# An antibody Fv against a DUF4304 domain-containing protein

Our starting design was an antibody Fv that sat across a helical face and a neighbouring loop of its target, a DUF4304 domain-containing protein.

The target: MTNQEFKEELDRLLKPHGFKKKGNKWTAETEELEKVIYLQKSDYSNRYYLNYGYNFKDLDYKEVSMHIWNRLGSKKRKERKLIFDTLDLTNSMDKTVRNRNTEYFVNDLLLPVINSINTKTDIVKHLESRSHLNNVFLPVKKHLNLENAENTNYNTTYKQYGLRALCKGLCNFMKSAKSF

The starting design: VH: DVQLQESGPSLVKPSQTLSLTCSVTGDSIGTGFWSWIRKFPGNRLEYMGYVLYTGITSYNPSLKSRISITRDTSKNQYYLDLNSVTTEDTATYYCANYSFDYWGQGTLVTVSA VL: DIVLTQSPATLSVTPGNSVSLSCRASQSINKVLHWYQQKSHESPRLLIKAADTLESGIPSRFSGSGSGTDFTLSINSVETEDFGMYFCQQSYSSLRTFGGGTKLEIK

A model of the two together, with the target as the first chain:
């Protein structure tokens, strides 16, 4: 299966949900949000990661490509393997099987989450489900009035820690976005 | 060229388990998504759930305590088990693929004493 | 659960005339709505995908439109083989649901 055929299959699945394709990026809008789905290619192989997130239309914070960022995954071992193997175009997976797997995780894992989030209030509910907010940028926390609840040192933590461990996924995302 | 065929008993007593088989030809169930749908008297359709070739399942929450969908790739068949049936489970049962573009012919199951 | 409400429940038409069938969703489902035909003693047949995409092998007199909550299946110049049940179905949520159906019958 070619990279183009795989991107065409993703576009076929996302378009009915209001997403418009631009390169490896699909966007849809609500009144308050821009929703982003981003197909990130590995720097070293023909493997992909499927990232998704949200930008607030009324927050000018262009230092990041997504104000709220997530990577498609699963707590269930079988689903993690399904996602990983399907996004790995170096393997010998049959094209029909890859299309069926892609349809599964897009329709049943990705889109239910994205379709449930349309407002800032929905984002706050989403963030409340996380065990911590260490990966949420301080300008985003300020925008959502979350900085006063628990930890006021997130900005310092990101600047001081944001070296290798916390920023690896974001740094890879930033590199892939520049290579448009 | 994909064909699905339901089989099983046409009459089941209340409180028993309704068990159906879907036999698939023209495709391998070891590579696909396989669903059950039912149609009640009065033409109401209800999605029941599916099983992936990996064994991952998804069920209608209204049925999740009673339903089991399983597969046997060596026989190219997948199965519906619906426990503790009542007369309200009387319906025509269809097997279908995930996107519902291939359907079996349907089998009527009546639940009555 | 996303409820799909079809109207009318029954639609009587003289062959050659055109009709429109309505499906209304209880919340926005963008364009993730599909249309099926089911004739007596037959399995459902997919007509329209994603609100407006005609399935291969379906006559061009069938068309679909809508987005959000309001959807329409149109049949231009109804033929005798078109009589039967019509269902809408959404795949916007992981819990797929069907409309209650519209019976198209000869006037």
């Amino acid at each position: 299966m070619t990279n183009q055929e795989f991107k065409e299959e993703l576009d076929r699945l996302l378009k009915p949900h209001g997403f418009k394709k631009k390169g490896n990026k699909w966007t849809a809008e609500t009144e308050e949000l821009e929703k982003v789905i981003y197909l990130q290619k590995s720097d070293y192989s023909n493997r992909y990661y499927l990232n998704y997130g949200y930008n607030f239309k009324d927050l000018d914070y262009k230092e990041v490509s997504m104000h709220i960022w997530n990577r498609l995954g699963s707590k269930k071992r079988k689903e993690r393997k399904l996602i990983f193997d399907t996004l790995d175009l170096t393997n010998s997976m049959d094209k029909t099987v890859r299309n069926r797997n892609t349809e599964y995780f897009v329709n049943d894992l990705l889109l239910p989450v994205i379709n449930s989030i349309n407002t800032k209030t929905d984002i706050v509910k989403h963030l409340e489900s996380r065990s911590h907010l260490n990966n949420v940028f301080l300008p985003v926390k300020k925008h959502l009035n979350l900085e006063n609840a628990e930890n006021t040192n997130y900005n310092t933590t990101y600047k001081q820690y944001g070296l290798r461990a916390l920023c690896k996924g974001l740094c890879n995302f930033m590199k892939s976005a520049k290579s448009f | 060229d994909v064909q699905l065929q339901e089989s099983g008993p046409s009459l089941v007593k209340p409180s028993q388990t309704l068990s159906l088989t879907c036999s698939v030809t023209g495709d391998s169930i070891g590579t696909g998504f396989w669903s059950w749908i039912r149609k009640f008297p009065g033409n109401r359709l209800e999605y029941m759930g599916y099983v992936l070739y990996t064994g991952i399942t998804s069920y209608n929450p209204s049925l999740k305590s009673r339903i089991s969908i399983t597969r046997d790739t060596s026989k190219n068949q997948y199965y519906l088990d619906l426990n503790s049936v009542t007369t309200e489970d009387t319906a025509t049962y269809y097997c279908a693929n995930y996107s519902f573009d291939y359907w079996g012919q349907g089998t009527l199951v009546t639940v009555s004493a | 659960d996303i409820v799909l409400t079809q109207s009318p429940a029954t639609l009587s038409v003289t062959p050659g005339n055109s009709v429109s069938l309505s499906c209304r969703a209880s919340q926005s489902i963008n364009k993730v709505l599909h249309w099926y035909q089911q004739k007596s003693h037959e399995s459902p047949r997919l007509l329209i995908k994603a609100a407006d995409t005609l399935e291969s092998g379906i006559p061009s007199r069938f068309s679909g439109s809508g987005s959000g909550t309001d959807f329409t299946l149109s049949i231009n110049s109804v033929e005798t083989e078109d009589f039967g049940m019509y269902f809408c179905q959404q795949s916007y949520s992981s819990l797929r649901t069907f409309g209650g159906g519209t019976k198209l019958e000869i006037k």

Every structure and every verdict on binding here was computed, not measured. Numbering runs sequentially along each chain. I will call binder residues heavy or light, and any residue without that label belongs to the target.

The heavy chain covered the helices. Its first CDR met V97 and R100, its second reached K78, E79, N101 and Y104, and its third lay against E103. The light chain rested on the loop at P16 and H17. The two chains converged on D108, which took hydrogen bonds from heavy Y50 and heavy Y98 and a salt bridge from light R96.

Each trial began from the best design so far, which I will call the template.

## Trial 1: heavy S99→N and light V32→W

Heavy S99 only grazed E103, while light V32 rested against P16 and H17. These replacements likely made a far poorer binder than the template. The variant could not be placed reliably. Tryptophan may have been too bulky beside the target loop, though neither replacement was tested alone.

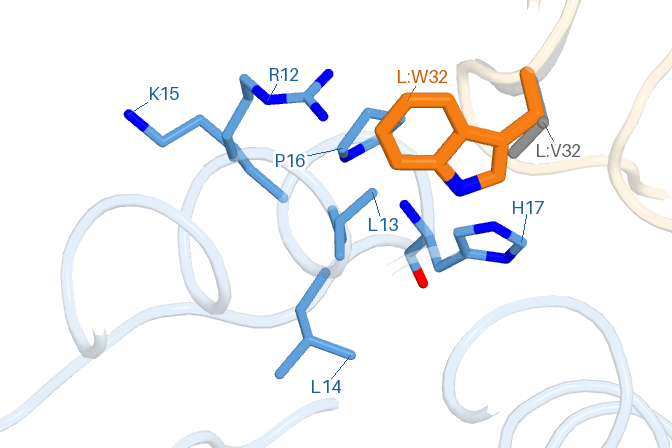
Light V32→W, laid onto the earlier pose near target P16 and H17, with the old side chain gray, the new one orange and target residues blue. Each close-up shows one of several predicted models, with close polar atoms joined by dashes; the text counts only contacts that most of the models share.

## Trial 2: heavy G32→D

Heavy G32, in CDR-H1, brushed R100. Carrying aspartate there, the binder was predicted to be impaired relative to the template. No dependable pose emerged. You might have expected a salt bridge to the arginine, but perhaps the loop needed glycine's small size or backbone freedom.

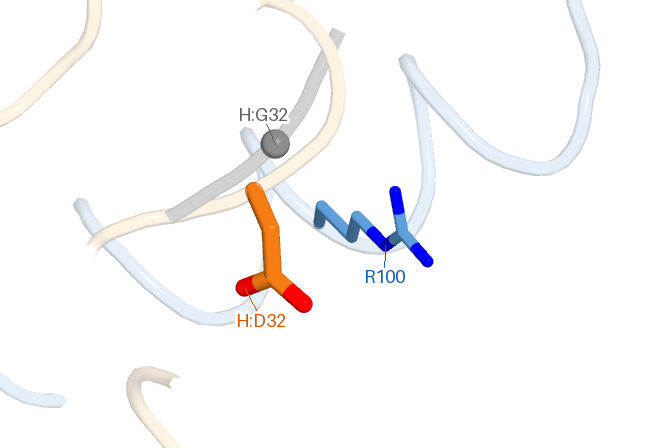
Heavy G32→D beside target R100.

## Trial 3: heavy Y50→K

Heavy Y50, in CDR-H2, lay against Y104 and D108 and hydrogen-bonded to the latter. With lysine in place, the binder roughly matched the template in prediction. The lysine formed a salt bridge with D108, and light Y92 gained contact with H17. Charge pairing apparently compensated for the lost tyrosine, but with no clear gain, the template stayed.

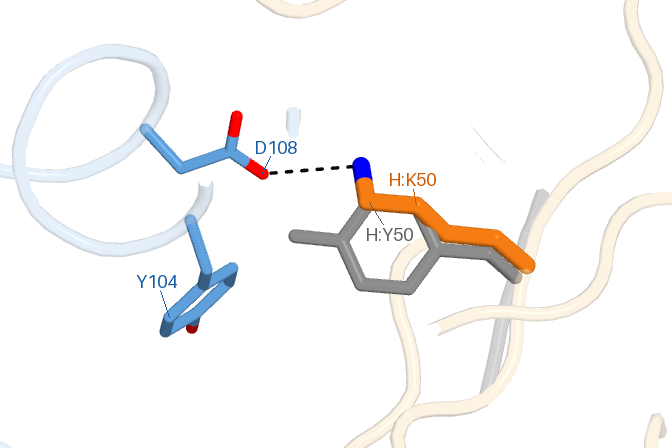
Heavy Y50→K with target Y104 and D108.

## Trial 4: heavy L52→Y and heavy I56→Q

In the same loop, heavy L52 touched Y104, and heavy I56 touched K78, E79 and Y104. This pair likely gave a much poorer binder than the template. The model found no convincing arrangement. A larger ring or a more polar side chain could each have disturbed the packing around Y104.

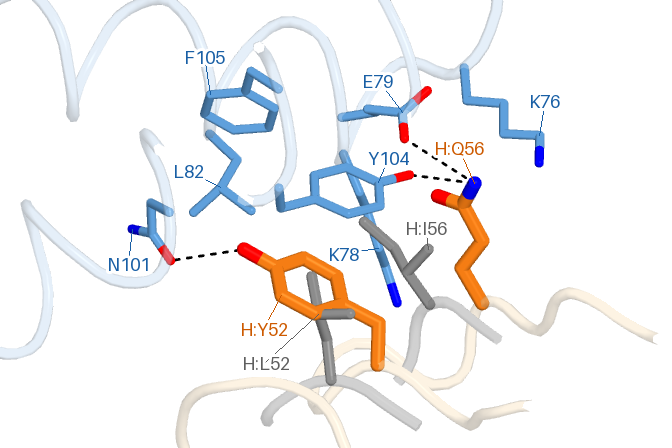
Heavy I56→Q and heavy L52→Y near target K78, E79 and Y104.

## Trial 5: heavy Y98→F

Heavy Y98, in CDR-H3, leaned on E103 and hydrogen-bonded to D108. Carrying phenylalanine, the binder was severely impaired in predicted binding compared with the template. Its placement became uncertain. Only a hydroxyl had been removed, which suggests that the bond to D108 was an important anchor.

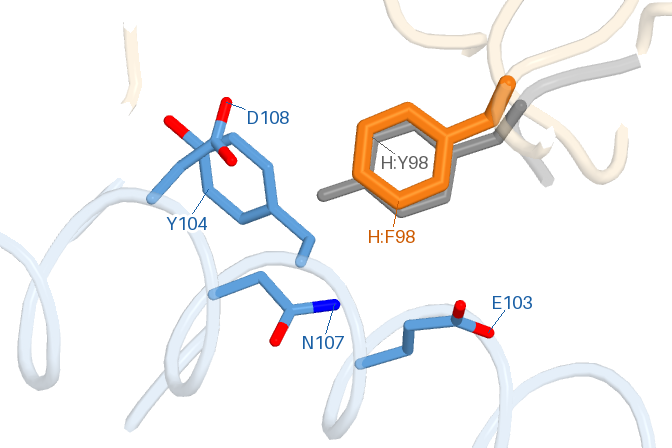
Heavy Y98→F among target E103, Y104, N107 and D108.

## Trial 6: heavy T54→V and heavy D101→Y

Heavy T54, in CDR-H2, skimmed K78 and L82, while heavy D101, in CDR-H3, had no consistent target partner. With both replacements in place, the binder was predicted to outperform the template, and it took over that role. The valine merely grazed K78, and the tyrosine made no lasting contact. The contacts did not explain the gain, and I cannot credit either replacement alone.

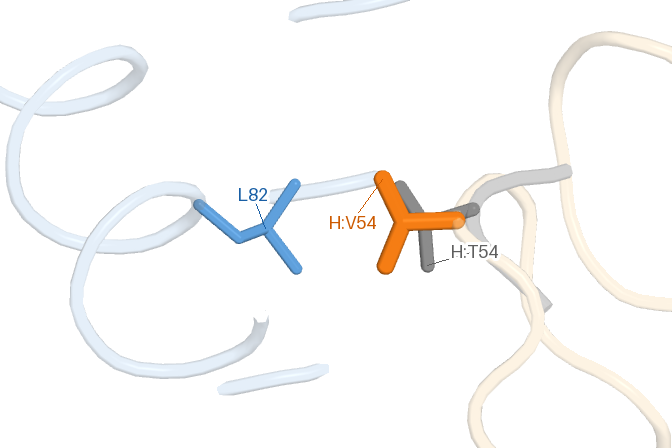
Heavy T54→V beside target L82.

## Trial 7: heavy L52→E and heavy I56→L

In this template, heavy L52 still met Y104, and heavy I56 met K78 and E79. The two replacements likely produced a far poorer binder than the template. There was no trustworthy pose to inspect. Burying a charge beside Y104 may have been costly, or leucine may have fitted less well than isoleucine. As in trial 4, the two positions could not be separated.

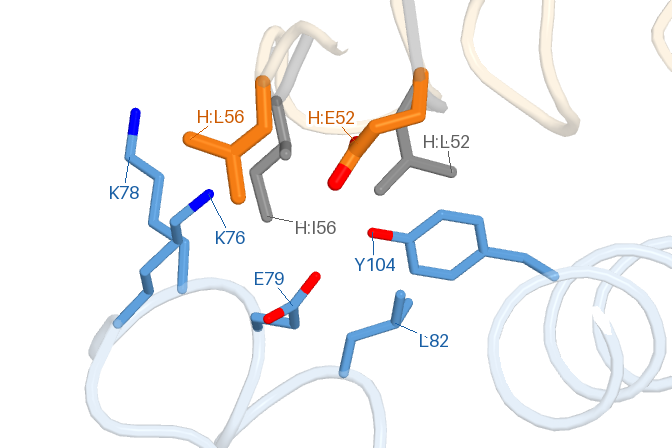
Heavy I56→L and heavy L52→E, laid onto the earlier pose near target K78, E79 and Y104.

## Trial 8: heavy T31→E and heavy Y50→R

Heavy T31, in CDR-H1, touched V97 and hydrogen-bonded to R100 through both backbone and side chain. Heavy Y50 engaged Y104 and D108. Carrying both replacements, the binder was expected to be greatly impaired relative to the template. It settled into no clear position. Since lysine had been tolerated at heavy 50, positive charge alone seemed an unlikely cause. Arginine's shape, the glutamate, or both may have been responsible.

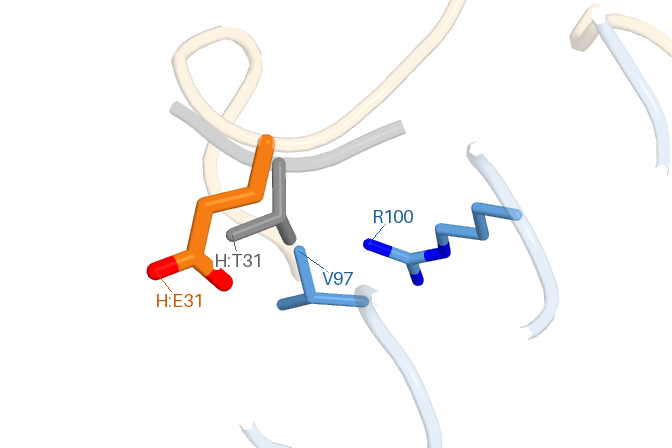
Heavy T31→E with target V97 and R100.

## Trial 9: heavy F33→H

Heavy F33, in CDR-H1, pressed its ring against R100, N101 and Y104. With histidine in place, the binder far outperformed the template in prediction, and the replacement was kept.

The histidine stayed against R100 and added a hydrogen bond to N101. Nearby, heavy Y53 gained contact with V97, while heavy T31 lost its side-chain bond to R100. The likely lesson is that this site suited a ring with polar atoms, able to pack while also satisfying the amide of N101, which phenylalanine could not do.

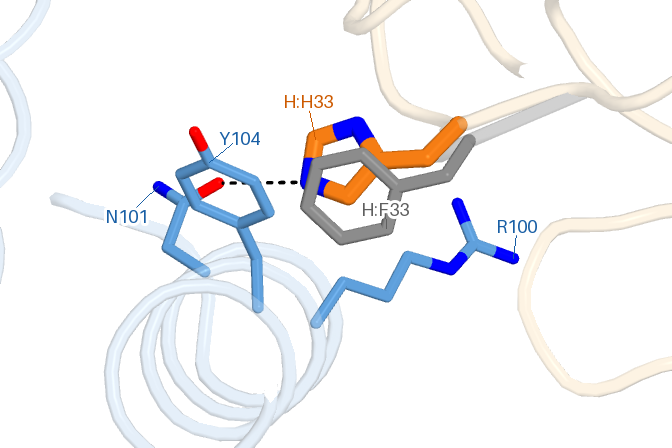
Heavy F33→H among target R100, N101 and Y104.

## Trial 10: heavy D27→N and heavy G32→R

Both residues faced R100 from CDR-H1, heavy D27 through a salt bridge and heavy G32 through a glancing touch. Replacing them likely made a much poorer binder than the template. The asparagine lost steady contact, and the new arginine lay directly against R100. An attraction had gone and a like charge had arrived, and either could have hurt. Given trial 2, heavy 32 may also have had little room for a side chain of either charge.

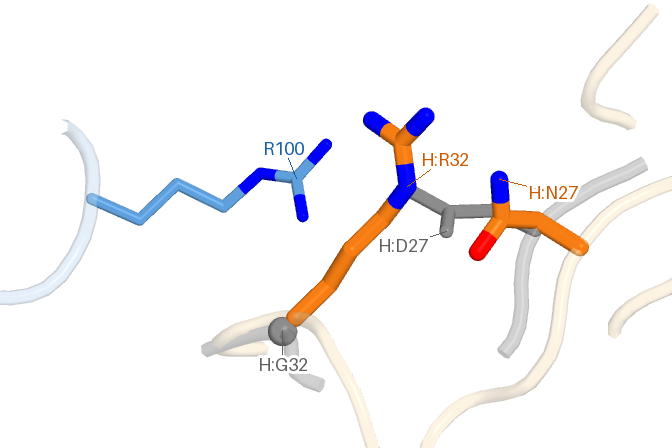
Heavy G32→R and heavy D27→N around target R100.

## Trial 11: heavy Y98→G and light R96→A

Heavy Y98 now lay against E103, Y104 and D108, still hydrogen-bonding to D108, the salt-bridge partner of light R96. Carrying glycine and alanine, the binder was sharply impaired in computed binding against the template. No reliable complex was obtained. Stripping both side chains probably left D108 poorly supported, although the share due to light R96 remained unknown.

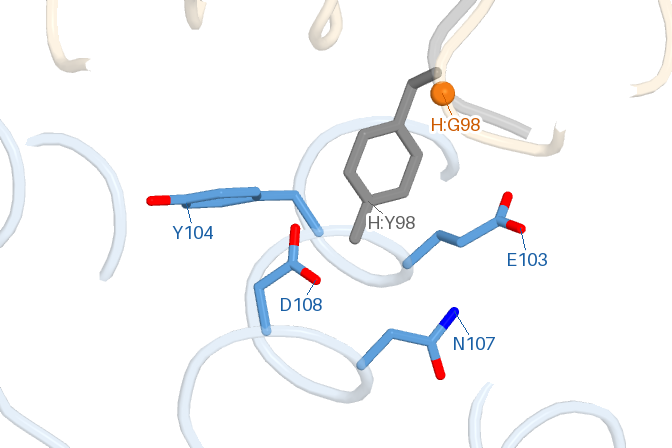
Heavy Y98→G with target E103, Y104, N107 and D108.

## Trial 12: heavy Y50→I and heavy L52→F

Both old residues touched Y104, and heavy Y50 also bonded to D108. With these replacements in place, the binder was predicted to underperform the template by a wide margin.

The isoleucine made no steady contact, while the phenylalanine met Y104 and D108. Some contacts appeared elsewhere, including a bond from heavy Y98 to N107, but heavy H33 and heavy Y53 both lost their bonds to N101. I would infer that the interface shifted, and that the new contacts could not repay the losses at N101 and D108.

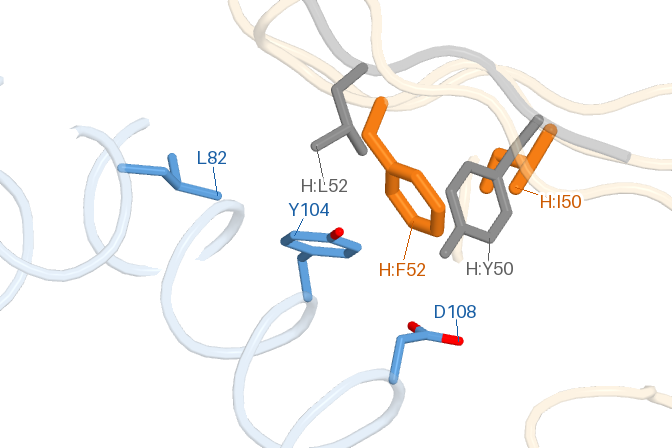
Heavy L52→F and heavy Y50→I near target L82, Y104 and D108.

## Trial 13: heavy I29→V and light S94→R

Heavy I29, in CDR-H1, had no regular contact with the target. Light S94, in CDR-L3, just reached D108 and P112. This pair likely gave a better binder than the template, and both were carried forward.

The arginine hydrogen-bonded to the backbone of D108 and lay along P112. Heavy V29 still had no steady partner, while heavy V54 gained contact with L82. Arginine's longer reach offered a plausible explanation, but an indirect effect of heavy V29 could not be excluded.

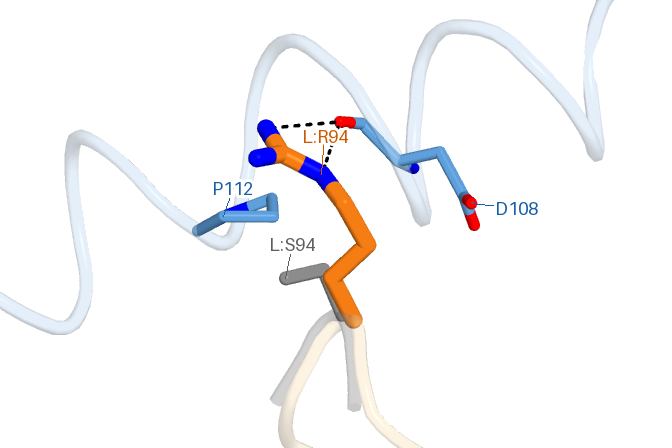
Light S94→R with target D108 and P112.

## Trial 14: heavy T31→E

By now, heavy T31 touched V97 and bonded to R100 only through its backbone. Carrying glutamate, the binder was impaired in modelled binding relative to the template. Both contacts survived, so they did not account for the decline. Notice, though, that placing an acid near R100 produced no new salt bridge.

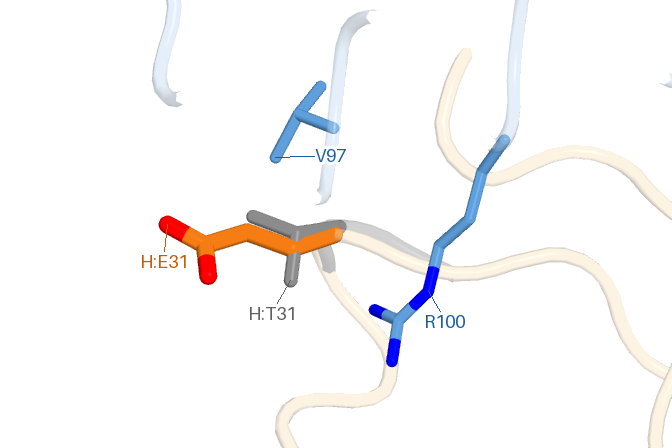
Heavy T31→E beside target V97 and R100.

## Trial 15: heavy Y50→T and light V32→I

Heavy Y50 held Y104 and D108, and light V32, in CDR-L1, sat against P16 and H17. With both replacements in place, the binder fell far below the template in prediction.

The threonine lost hold of the target. The isoleucine kept its contacts, but neighbouring light K31 let go of P16, and heavy H33 traded its bond to N101 for one to the backbone of R100. As in trial 12, heavy 50 may have become too short to reach D108, though extra bulk at light 32 could also have contributed.

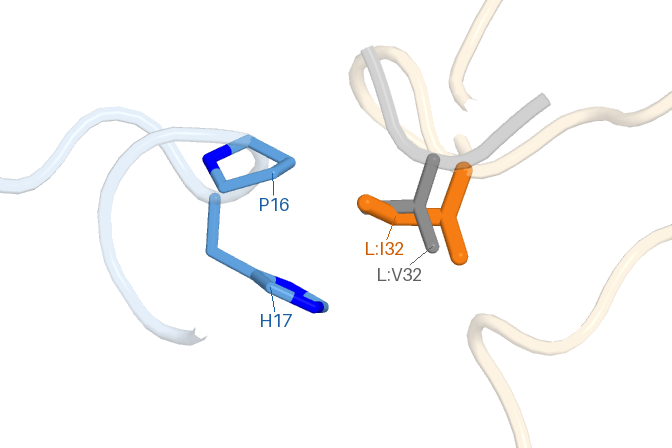
Light V32→I beside target P16 and H17.

## Trial 16: heavy H33→N and light K31→V

Heavy H33 lay against R100 and bonded to N101. Light K31 touched P16 and shared a backbone hydrogen bond with it. These replacements likely yielded a far poorer binder than the template.

The valine preserved both interactions with P16, whereas the asparagine scarcely reached R100 and made no bond to N101. Light N30 also lost its bond to the H17 backbone, and heavy V54 its contact with L82. Losing the histidine ring seemed the likelier cause, but the pairing left that unproven.

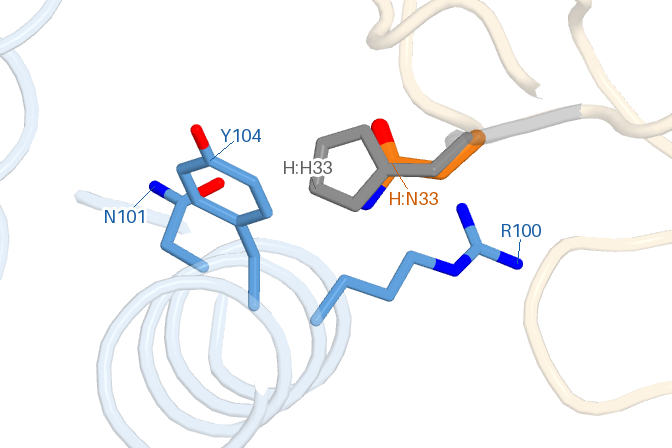
Heavy H33→N with target R100, N101 and Y104.

## The final design and what the target asked for

The best design came from trial 13 and was predicted to bind far better than the start. It carried heavy I29→V, heavy F33→H, heavy T54→V, heavy D101→Y and light S94→R.

Its sequence: VH: DVQLQESGPSLVKPSQTLSLTCSVTGDSVGTGHWSWIRKFPGNRLEYMGYVLYVGITSYNPSLKSRISITRDTSKNQYYLDLNSVTTEDTATYYCANYSFYYWGQGTLVTVSA VL: DIVLTQSPATLSVTPGNSVSLSCRASQSINKVLHWYQQKSHESPRLLIKAADTLESGIPSRFSGSGSGTDFTLSINSVETEDFGMYFCQQSYSRLRTFGGGTKLEIK

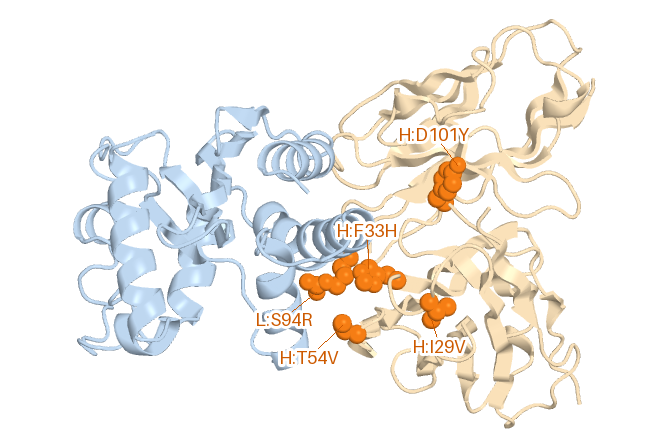
The whole final complex, with the target pale blue, the binder pale orange and side chains that differ from the start as orange spheres.

So what did the predictions favor? First, they favored long, polar partners around D108. Heavy 98 needed its tyrosine hydroxyl, heavy 50 accepted tyrosine or lysine, and arginines at light 96 and light 94 met the side chain and backbone of D108, respectively.

Second, they favored histidine at heavy 33, bonding to N101 alongside heavy Y53. Around R100, the best arrangement kept aspartate at heavy 27, threonine at heavy 31 and glycine at heavy 32. Third, it used modest aliphatic side chains for packing: heavy L52 on Y104, heavy V54 on L82, heavy I56 on K78 and E79, and light V32 on P16 and H17.

The predictions argued directly against acids at heavy 31 or heavy 32, and against removing the hydroxyl at heavy 98. From paired replacements, and so less certainly, they also discouraged short side chains at heavy 50, added bulk or charge at heavy 52, added bulk at light 32, and a positive charge facing R100.